The target is a methylated-DNA–protein-cysteine methyltransferase from Rubritalea, possibly one domain of it. Enzymes of this family repair alkylated DNA by moving the alkyl group onto one of their own cysteines.

Target sequence: MQIYFSYFDCPIGKIRLRAWNEGLIALDHVNQQGTTSAEWIENPRHPILLKATTQLAEYFAGSRKSFTTALSPEGTPFQLKVWDALSQIPYGEIVNYSTIAERINNPKAVRAVGAANGRNPLSIFVPCHRVTGKNGTLTGYAGGLSNKQILLELESRYAPMNHLL

The site combines a strand and loop (Phe8 to Pro11), a helix from Leu50 to Ala61 with Ser63 just beyond it, the loop residues Pro44 and Arg45, and a later helix (Glu153 to Tyr158). Much of it is apolar, with charged residues such as Asp9, Arg45 and Glu58 among the apolar ones.

The binder is a 68-residue helical minibinder.

Starting sequence: QEDFSEEEYKELERQREEMIKRLEELLKKDPDNIPAKAMLLFYKSTKDVAALAPVIKKFSEIIEKLKQ

This is the structural model for those sequences.
């Protein structure tokens, strides 16, 4: 499969988006970027990448609360279950890992849920920033603690009142 | 819309410059405004102004609300 990529400058840094013909496969934070593969094609006009960057611009502007960009993350069946459950957390809400474990019908798998959350390839689109540890710690976010705080602060400011805890 | 006329490209570039000016003024008064920072970064870093067309109206409205 042919991989396309583009960059997007935003308050959490210059992120890199990767896609193929059916969806986004990765959002690479600054600390997750290495050299690009020789086989990848930089194409910011690719329809999936353009839609993704437009929706991210709207998200950071505070006007977009959910995404319609097609997602194609690769992972184990367990990881895919966790990431699907993360996608159902409403904008501006925060849940803990045990809540996610319950929602995937595996309430004993709390540590494994945390590990899967940290390996989310599509931060923001799959809202791993909306999950916290039992005591509200900001650990386990692939983009770093200050980036998670930026996302949560943005969402807290624009969330509907009935979605605040 | 990748097929804008020369006149349409000139208008989009004028709108980009106007939006950057408005956002820079807003950030002087409120330097930690995340939406304003994000919109400014998007407007400054986008090389093809045609990519800005879908958001210009919405972002202009957001800027007006942020000034309140």
């Amino acid at each position: 499969m042919q991989i396309y990529f583009s960059y997007f400058d935003c308050p959490i840094g210059k992120i890199r988006l990767r896609a193929w013909n059916e969806g986004l496969i990765a959002l690479d934070h600054v600390n997750q970027q290495g050299t690009t593969s020789a086989e990848w094609i930089e194409n910011p006009r690719h329809p999936i990448l353009l839609k993704a960057t437009t929706q991210l611009a709207e998200y950071f502007a505070g006007s977009r609360k959910s995404f319609t960009t097609a997602l194609s993350p690769e992972g184990t069946p367990f990881q895919l279950k966790v990431w699907d459950a993360l996608s159902q957390i409403p904008y501006g809400e925060i849940v803990n890992y045990s809540t996610i474990a319950e929602r995937i019908n595996n309430p004993k798998a709390v540590r494994a849920v945390g590990a899967a959350n940290g390996r989310n390839p599509l931060s923001i689109f799959v809202p791993c920033h909306r999950v916290t540890g039992k005591n509200g710690t900001l650990t386990g976010y692939a983009g770093g603690l200050s980036n998670k705080q930026i996302l949560l602060e943005l969402e807290s400011r624009y969330a509907p009142m009935n979605h605040l805890l | 819309q990748e097929d804008f006329s020369e006149e349409e490209y000139k208008e989009l570039e004028r709108q980009r410059e106007e939006m950057i000016k408005r956002l820079e003024e807003l950030l002087k008064k409120d330097p930690d405004n995340i939406p304003a920072k994000a919109m400014l970064l998007f407007y400054k870093s986008t090389k093809d102004v045609a990519a800005l067309a879908p958001v210009i109206k919405k972002f202009s409205e957001i800027i007006e609300k942020l000034k309140q």

In the starting design, binder helix 2 supplies Pro35, Ala38, Met39, Leu41, Phe42 and Ser45, and helix 3 adds Lys58 and Phe59. Asp48, in the loop between them, forms a salt bridge with target Arg45. Each mutant below is compared with the parent, the best design so far. All structures and outcomes here are computed predictions, not measurements; none has been tested experimentally.

## Mutant 1: I62T

Binder Ile62, on helix 3, lightly touches target Ala61 and Ser63. What happens when a polar threonine replaces it?

Result: The mutant ranks far worse, so the parent stays. Thr62 keeps only a slight contact with Ala61. Probably the smaller, more polar side chain gives up useful apolar surface.

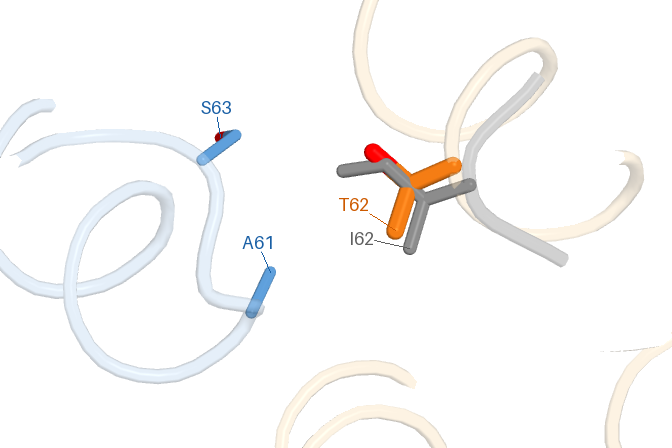
Close-up of I62T, with the old side chain gray, the new one orange, and target Ala61 and Ser63 blue. Dashes in these pictures mark polar contacts in a single prediction; the text counts only contacts that most of the models share.

## Mutant 2: F59K

Binder Phe59, on helix 3, packs against target Ala57, Glu58 and Ala61. Could a lysine, with its positive charge near Glu58, do as well?

Result: No; it ranks far worse and is dropped. The model finds no placement it trusts, so no new contacts can be read. A likely reason is the loss of a broad aromatic surface against the two alanines.

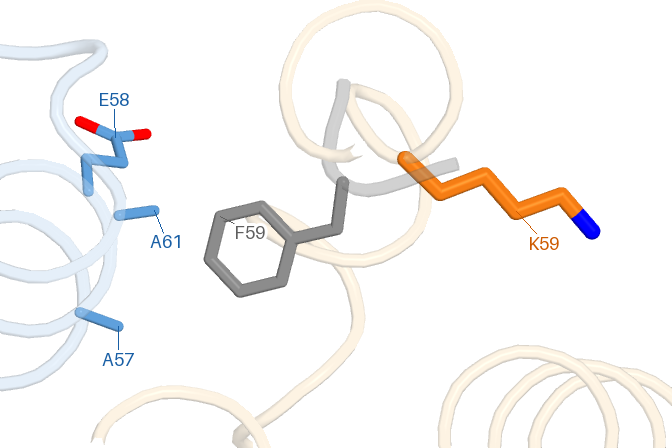
Close-up of F59K with target Ala57, Glu58 and Ala61.

## Mutant 3: I34V

Binder Ile34, on helix 2, makes light contact with target Pro11, Phe60, Ile150 and Leu154. Does it matter if valine takes away one carbon?

Result: The parent is kept, as this mutant ranks far worse. Val34 still grazes Pro11, Phe60 and Leu154 but no longer Ile150, while binder Val55 gains packing on Glu58. The shorter side chain may simply reach less, though so small a change in contacts hardly explains so large a drop.

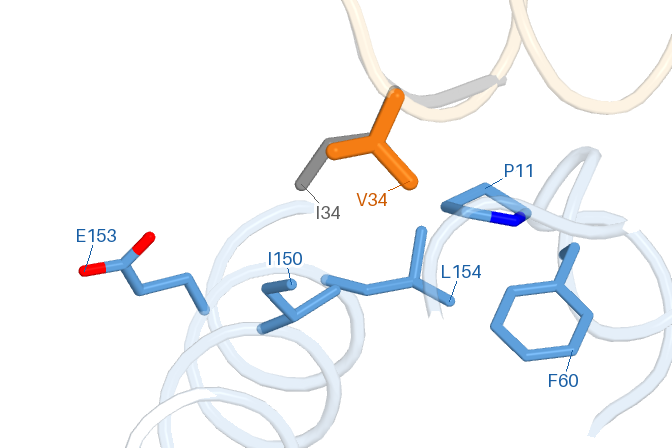
Close-up of I34V with target Pro11, Phe60, Ile150, Glu153 and Leu154.

## Mutant 4: L41I and D48N

Binder Leu41, on helix 2, packs on target Asp9, Cys10 and Pro11. Asp48, in the loop, holds Arg45 by a salt bridge. How does the pair of edits fare?

Result: Together they rank worse, though not drastically, and the parent stays. Ile41 keeps all three contacts, and Ile34 gains packing on Leu154, but Asn48 only brushes Arg45. Neutral asparagine cannot form a salt bridge, which may be the cost; the two edits are not separated here.

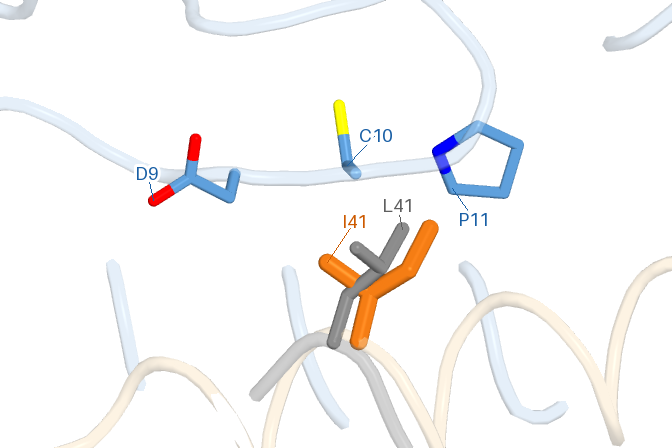
Close-up of L41I with target Asp9, Cys10 and Pro11.

## Mutant 5: M39A

Binder Met39, on helix 2, packs on target Ala61. Can alanine stand in for it?

Result: Far worse is the ranking, and the parent stands. The mutant has no dependable predicted pose. Cutting the side chain down to a methyl group probably leaves too little apolar surface facing Ala61.

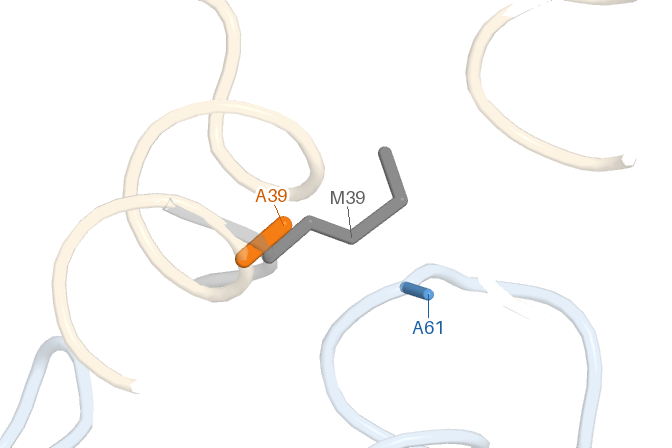
Close-up of M39A with target Ala61.

## Mutant 6: A38L

Binder Ala38, on helix 2, sits against target Pro11 and Phe60. Would a larger apolar side chain fill the spot better?

Result: It ranks far worse, leaving the parent in place. Again the model settles on no reliable pose. Leucine suits apolar neighbours in kind, so its bulk is the likelier problem.

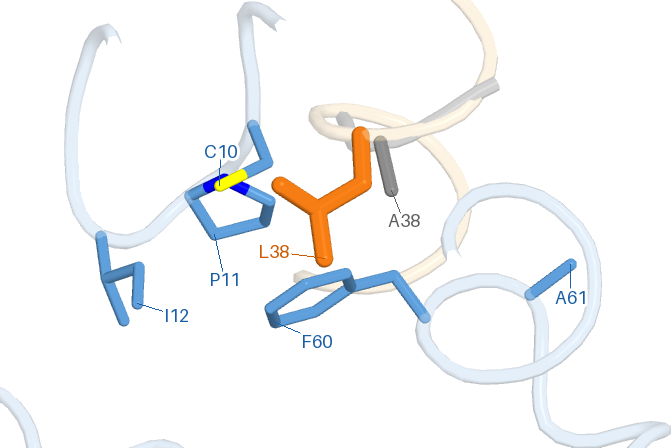
Close-up of A38L, laid onto the earlier design's pose, with target Cys10, Pro11, Ile12, Phe60 and Ala61.

## Mutant 7: I34M and A38V

Both edits lie on helix 2. Ile34 lightly touches target Pro11, Phe60, Ile150 and Leu154, and Ala38 packs on Pro11 and Phe60. Does this apolar pair help?

Result: The pair ranks far worse and is not carried forward. Neither new residue has a trustworthy placement. Extra bulk at 38 may again be at fault, but the edits came together, so the blame cannot be assigned.

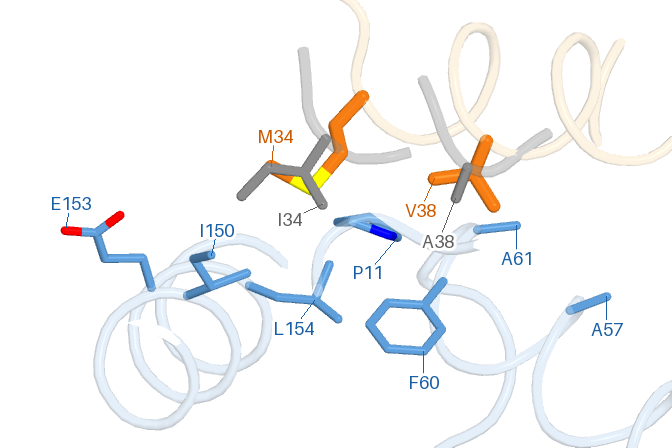
Close-up of I34M and A38V with target Pro11, Ala57, Phe60, Ala61, Ile150, Glu153 and Leu154.

## Mutant 8: F59Y

Binder Phe59 still packs on target Ala57, Glu58 and Ala61. Tyrosine keeps the ring and adds a hydroxyl. Is that tolerated?

Result: It is not; the mutant ranks far worse and the parent remains. No pose emerges with confidence. Added polarity in a mostly apolar contact is a plausible cause, and would fit the lysine result too.

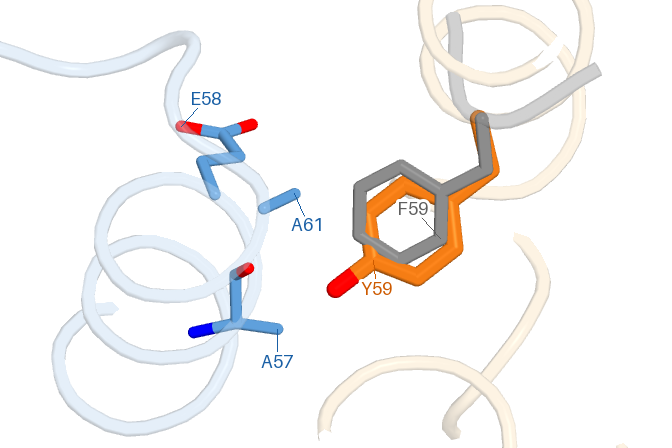
Close-up of F59Y with target Ala57, Glu58 and Ala61.

## Mutant 9: E2W and A38P

Binder Glu2, in a loop near the start of the chain, lightly touches target Arg45. Ala38 packs on Pro11 and Phe60 from helix 2. What do tryptophan and proline do in their places?

Result: The parent survives, since the double mutant ranks far worse. Neither residue can be placed reliably. Proline tends to disrupt the middle of a helix, which may matter here, but the E2W edit could contribute as well.

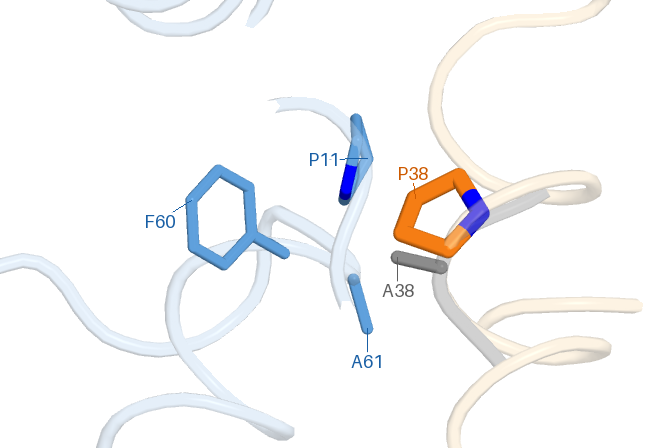
Close-up of A38P, laid onto the earlier design's pose, with target Pro11, Phe60 and Ala61.

## Mutant 10: I62F

Binder Ile62 lightly touches target Ala61 and Ser63. Threonine has been tried here; what about a large aromatic ring?

Result: Phenylalanine also ranks far worse, and the parent holds. Its pose is too uncertain to read contacts from. The ring keeps the apolar character, so size or shape is the likelier misfit.

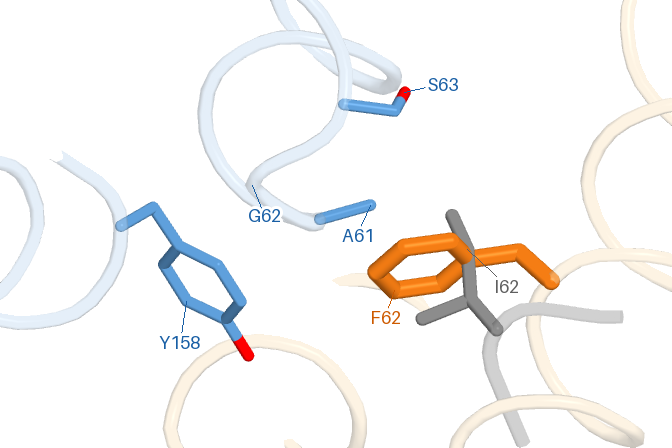
Close-up of I62F with target Ala61, Gly62, Ser63 and Tyr158.

## Mutant 11: A38F and K58D

Binder Ala38 packs on target Pro11 and Phe60, and Lys58, on helix 3, forms a salt bridge with Glu58. What follows when one becomes bulky and the other changes sign?

Result: This pair ranks far worse, and the parent is unchanged. No confident placement exists for either residue. Asp58 would set like charges near each other and Phe38 adds much bulk; which matters more is not resolved.

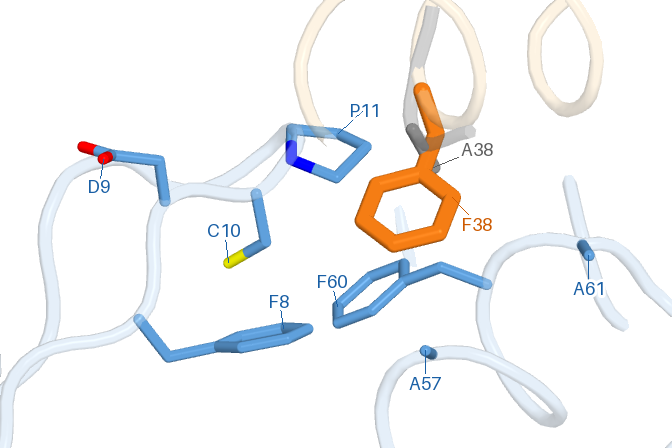
Close-up of A38F with target Phe8, Asp9, Cys10, Pro11, Ala57, Phe60 and Ala61.

## Mutant 12: L66I

Binder Leu66, near the end of helix 3, lightly touches target Arg157 and Tyr158. Does isoleucine, with the same atoms in a different branching, serve equally?

Result: Here it ranks far worse, and the parent stays. Ile66 has no lasting contact with the target. The changed shape may account for that, but losing so light a touch seems a thin explanation for the size of the drop.

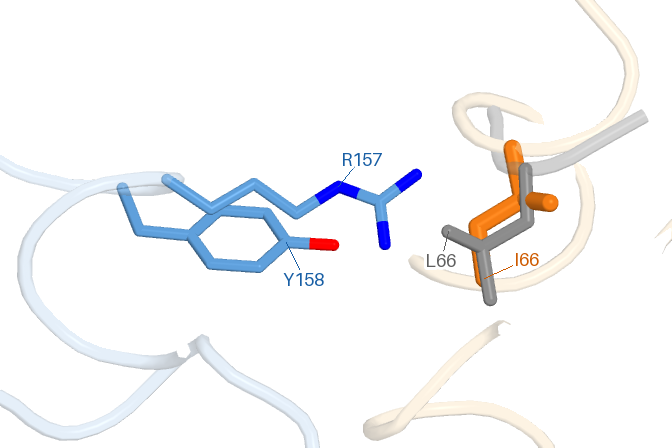
Close-up of L66I with target Arg157 and Tyr158.

## Mutant 13: L41M

Binder Leu41 packs on target Asp9, Cys10 and Pro11. How does methionine, unbranched and more flexible, compare?

Result: This mutant ranks better and becomes the new parent. Met41 packs on the same three residues, so the contacts do not explain the gain. Its flexibility may let it settle more easily.

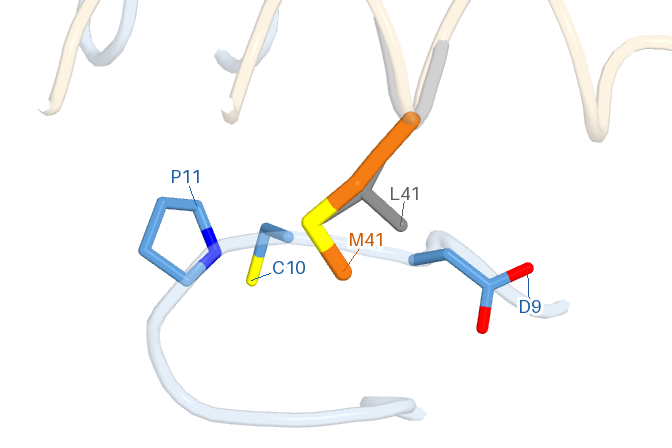
Close-up of L41M with target Asp9, Cys10 and Pro11.

## Mutant 14: M41E

Met41 of the parent packs on target Asp9, Cys10 and Pro11. Can a glutamate occupy the same position?

Result: The glutamate mutant ranks far worse, so Met41 stays. No reliable pose is predicted. A negative charge close to Asp9 would probably be repelled.

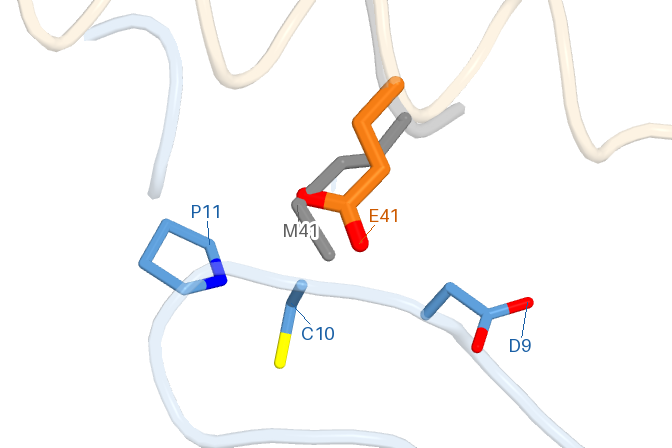
Close-up of M41E with target Asp9, Cys10 and Pro11.

## Mutant 15: A51V

Binder Ala51, at the start of helix 3, only grazes target Leu50. Is there something to gain from two more carbons?

Result: Yes, the mutant ranks better and is the new parent. Val51 packs on Pro44 and Leu50. Elsewhere, binder Phe42 gains packing on Thr53, and Val55 on Thr54. The larger apolar side chain probably covers apolar surface that alanine left open.

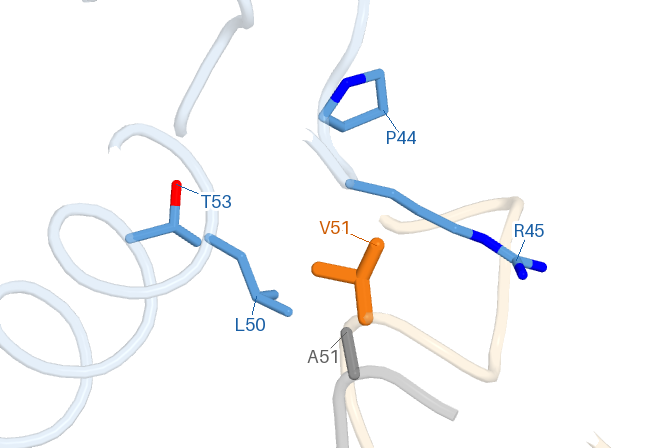
Close-up of A51V with target Pro44, Arg45, Leu50 and Thr53.

## Mutant 16: L66I

Binder Leu66 now lightly touches only target Tyr158. The edit is a repeat, but the parent has changed. Does the answer change too?

Result: This time it ranks about the same, and the parent is kept. Ile66 makes no steady contact, while binder Ser45 gains a hydrogen bond to Asp9. Position 66 seems to matter less in this parent.

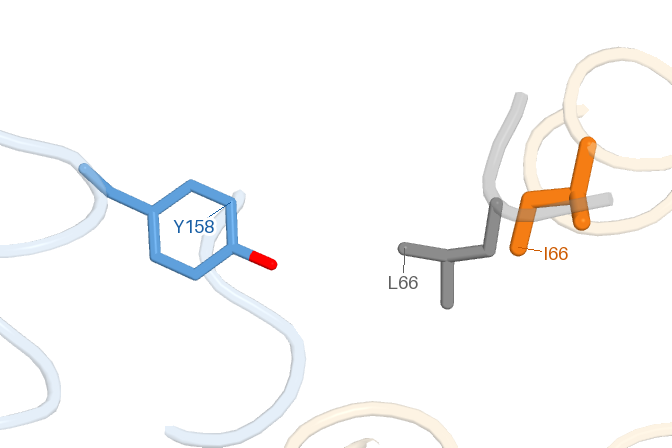
Close-up of L66I with target Tyr158.

## Mutant 17: V51L and V55M

On helix 3, binder Val51 packs on target Pro44 and Leu50, and Val55 on Thr54. What does enlarging both do?

Result: Both together rank far worse, and the valines remain. Yet the contacts grow: Leu51 adds Arg45, Met55 adds Glu58, and Ser45 hydrogen-bonds to Asp9. Contacts alone do not explain the drop, nor show which edit causes it.

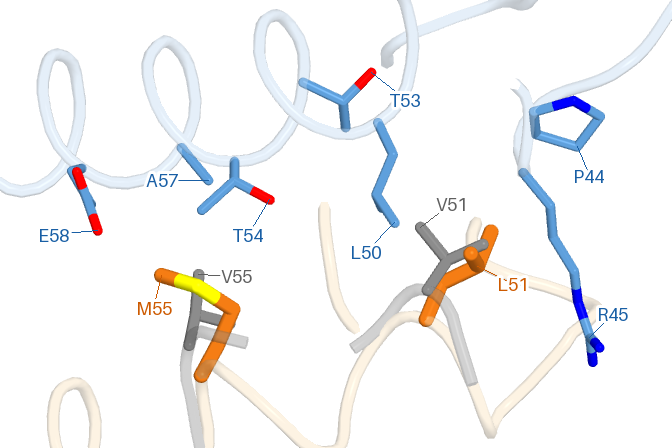
Close-up of V51L and V55M with target Pro44, Arg45, Leu50, Thr53, Thr54, Ala57 and Glu58.

## Mutant 18: Y43F and K58E

Binder Tyr43, on helix 2, has no steady target contact. Lys58 lightly touches Ser63 in this parent; its earlier salt bridge with Glu58 is no longer seen. What do phenylalanine and a reversed charge do?

Result: The pair ranks better and becomes the parent. Phe43 still makes no steady contact. The binder's Glu58 hydrogen-bonds to Ser63 and packs on the target's Glu58 despite the like charges, and Ser45 hydrogen-bonds to Asp9. The new hydrogen bonds may offset the repulsion, but neither edit can be credited alone.

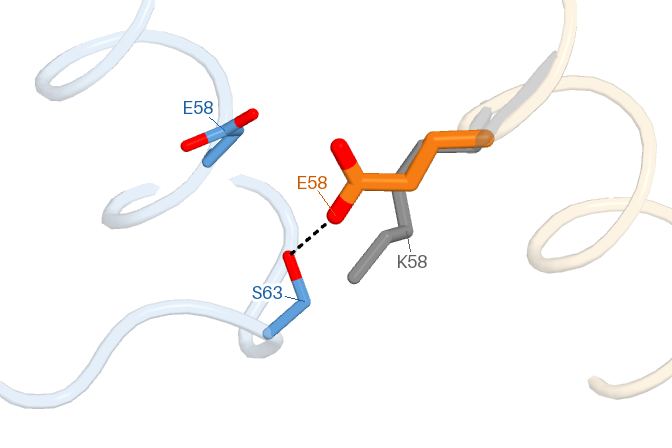
Close-up of K58E with target Glu58 and Ser63.

## Mutant 19: A50H

Binder Ala50, at the start of helix 3, lightly touches target Arg45. Would histidine make more of that arginine?

Result: It ranks about the same, so the parent stays. His50 hydrogen-bonds to and packs on Arg45, and Pro54 packs on Thr54. In exchange, Tyr9 loses its hydrogen bond to Arg45, Phe42 its packing on Thr53, and Val51 its packing on Pro44. Gains and losses plausibly cancel.

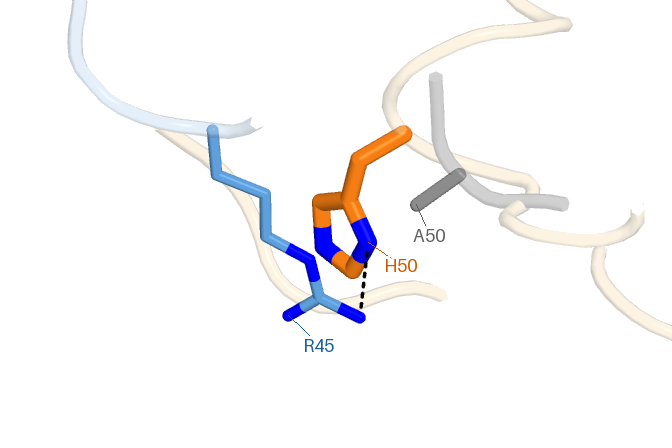
Close-up of A50H with target Arg45.

## The best design and what the site favors

The best design carries L41M, A51V, Y43F and K58E, and is predicted to rank far better than the start.

Final sequence: QEDFSEEEYKELERQREEMIKRLEELLKKDPDNIPAKAMLMFFKSTKDVAVLAPVIKEFSEIIEKLKQ

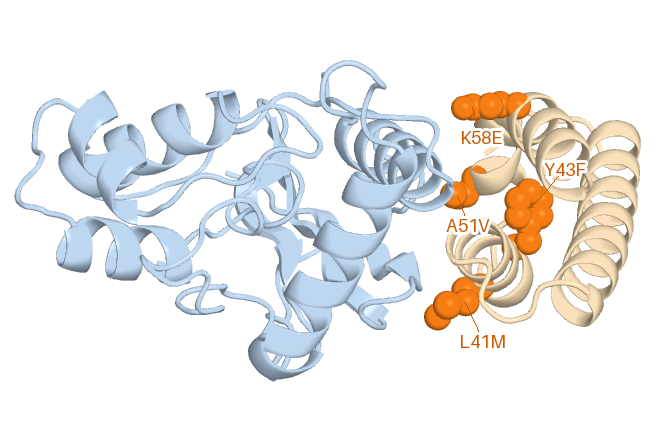
The whole final complex, target pale blue and binder pale orange, with side chains that differ from the start as orange spheres.

The predictions favor an apolar face on helix 2. Position 38 wants alanine: leucine alone ranks far worse, as do all the pairs carrying valine, proline or phenylalanine there. Met39 should keep its length against Ala61, and Ile34 outranks valine. At 41, methionine beats leucine, and glutamate beside Asp9 is to be avoided. Pro35 and Phe42 also pack on the target, but no edit tests them.

On helix 3, Phe59 calls for a plain aromatic ring, since both lysine and tyrosine rank far worse. Ile62 is better left alone than made polar or aromatic. Valine at 51 fills space beside Pro44 and Leu50; going larger at 51 and 55 together is disfavored. Glutamate at 58 appears in the best design, but its own share is unknown because Y43F came with it.

Around Arg45, an acidic Asp48 is the sensible choice, though its loss was tested only alongside L41I. Positions 50 and 66 look more forgiving in the later parents. The broad lesson is to match apolar surface with side chains of the right size, and not to assume that more contacts mean a better design.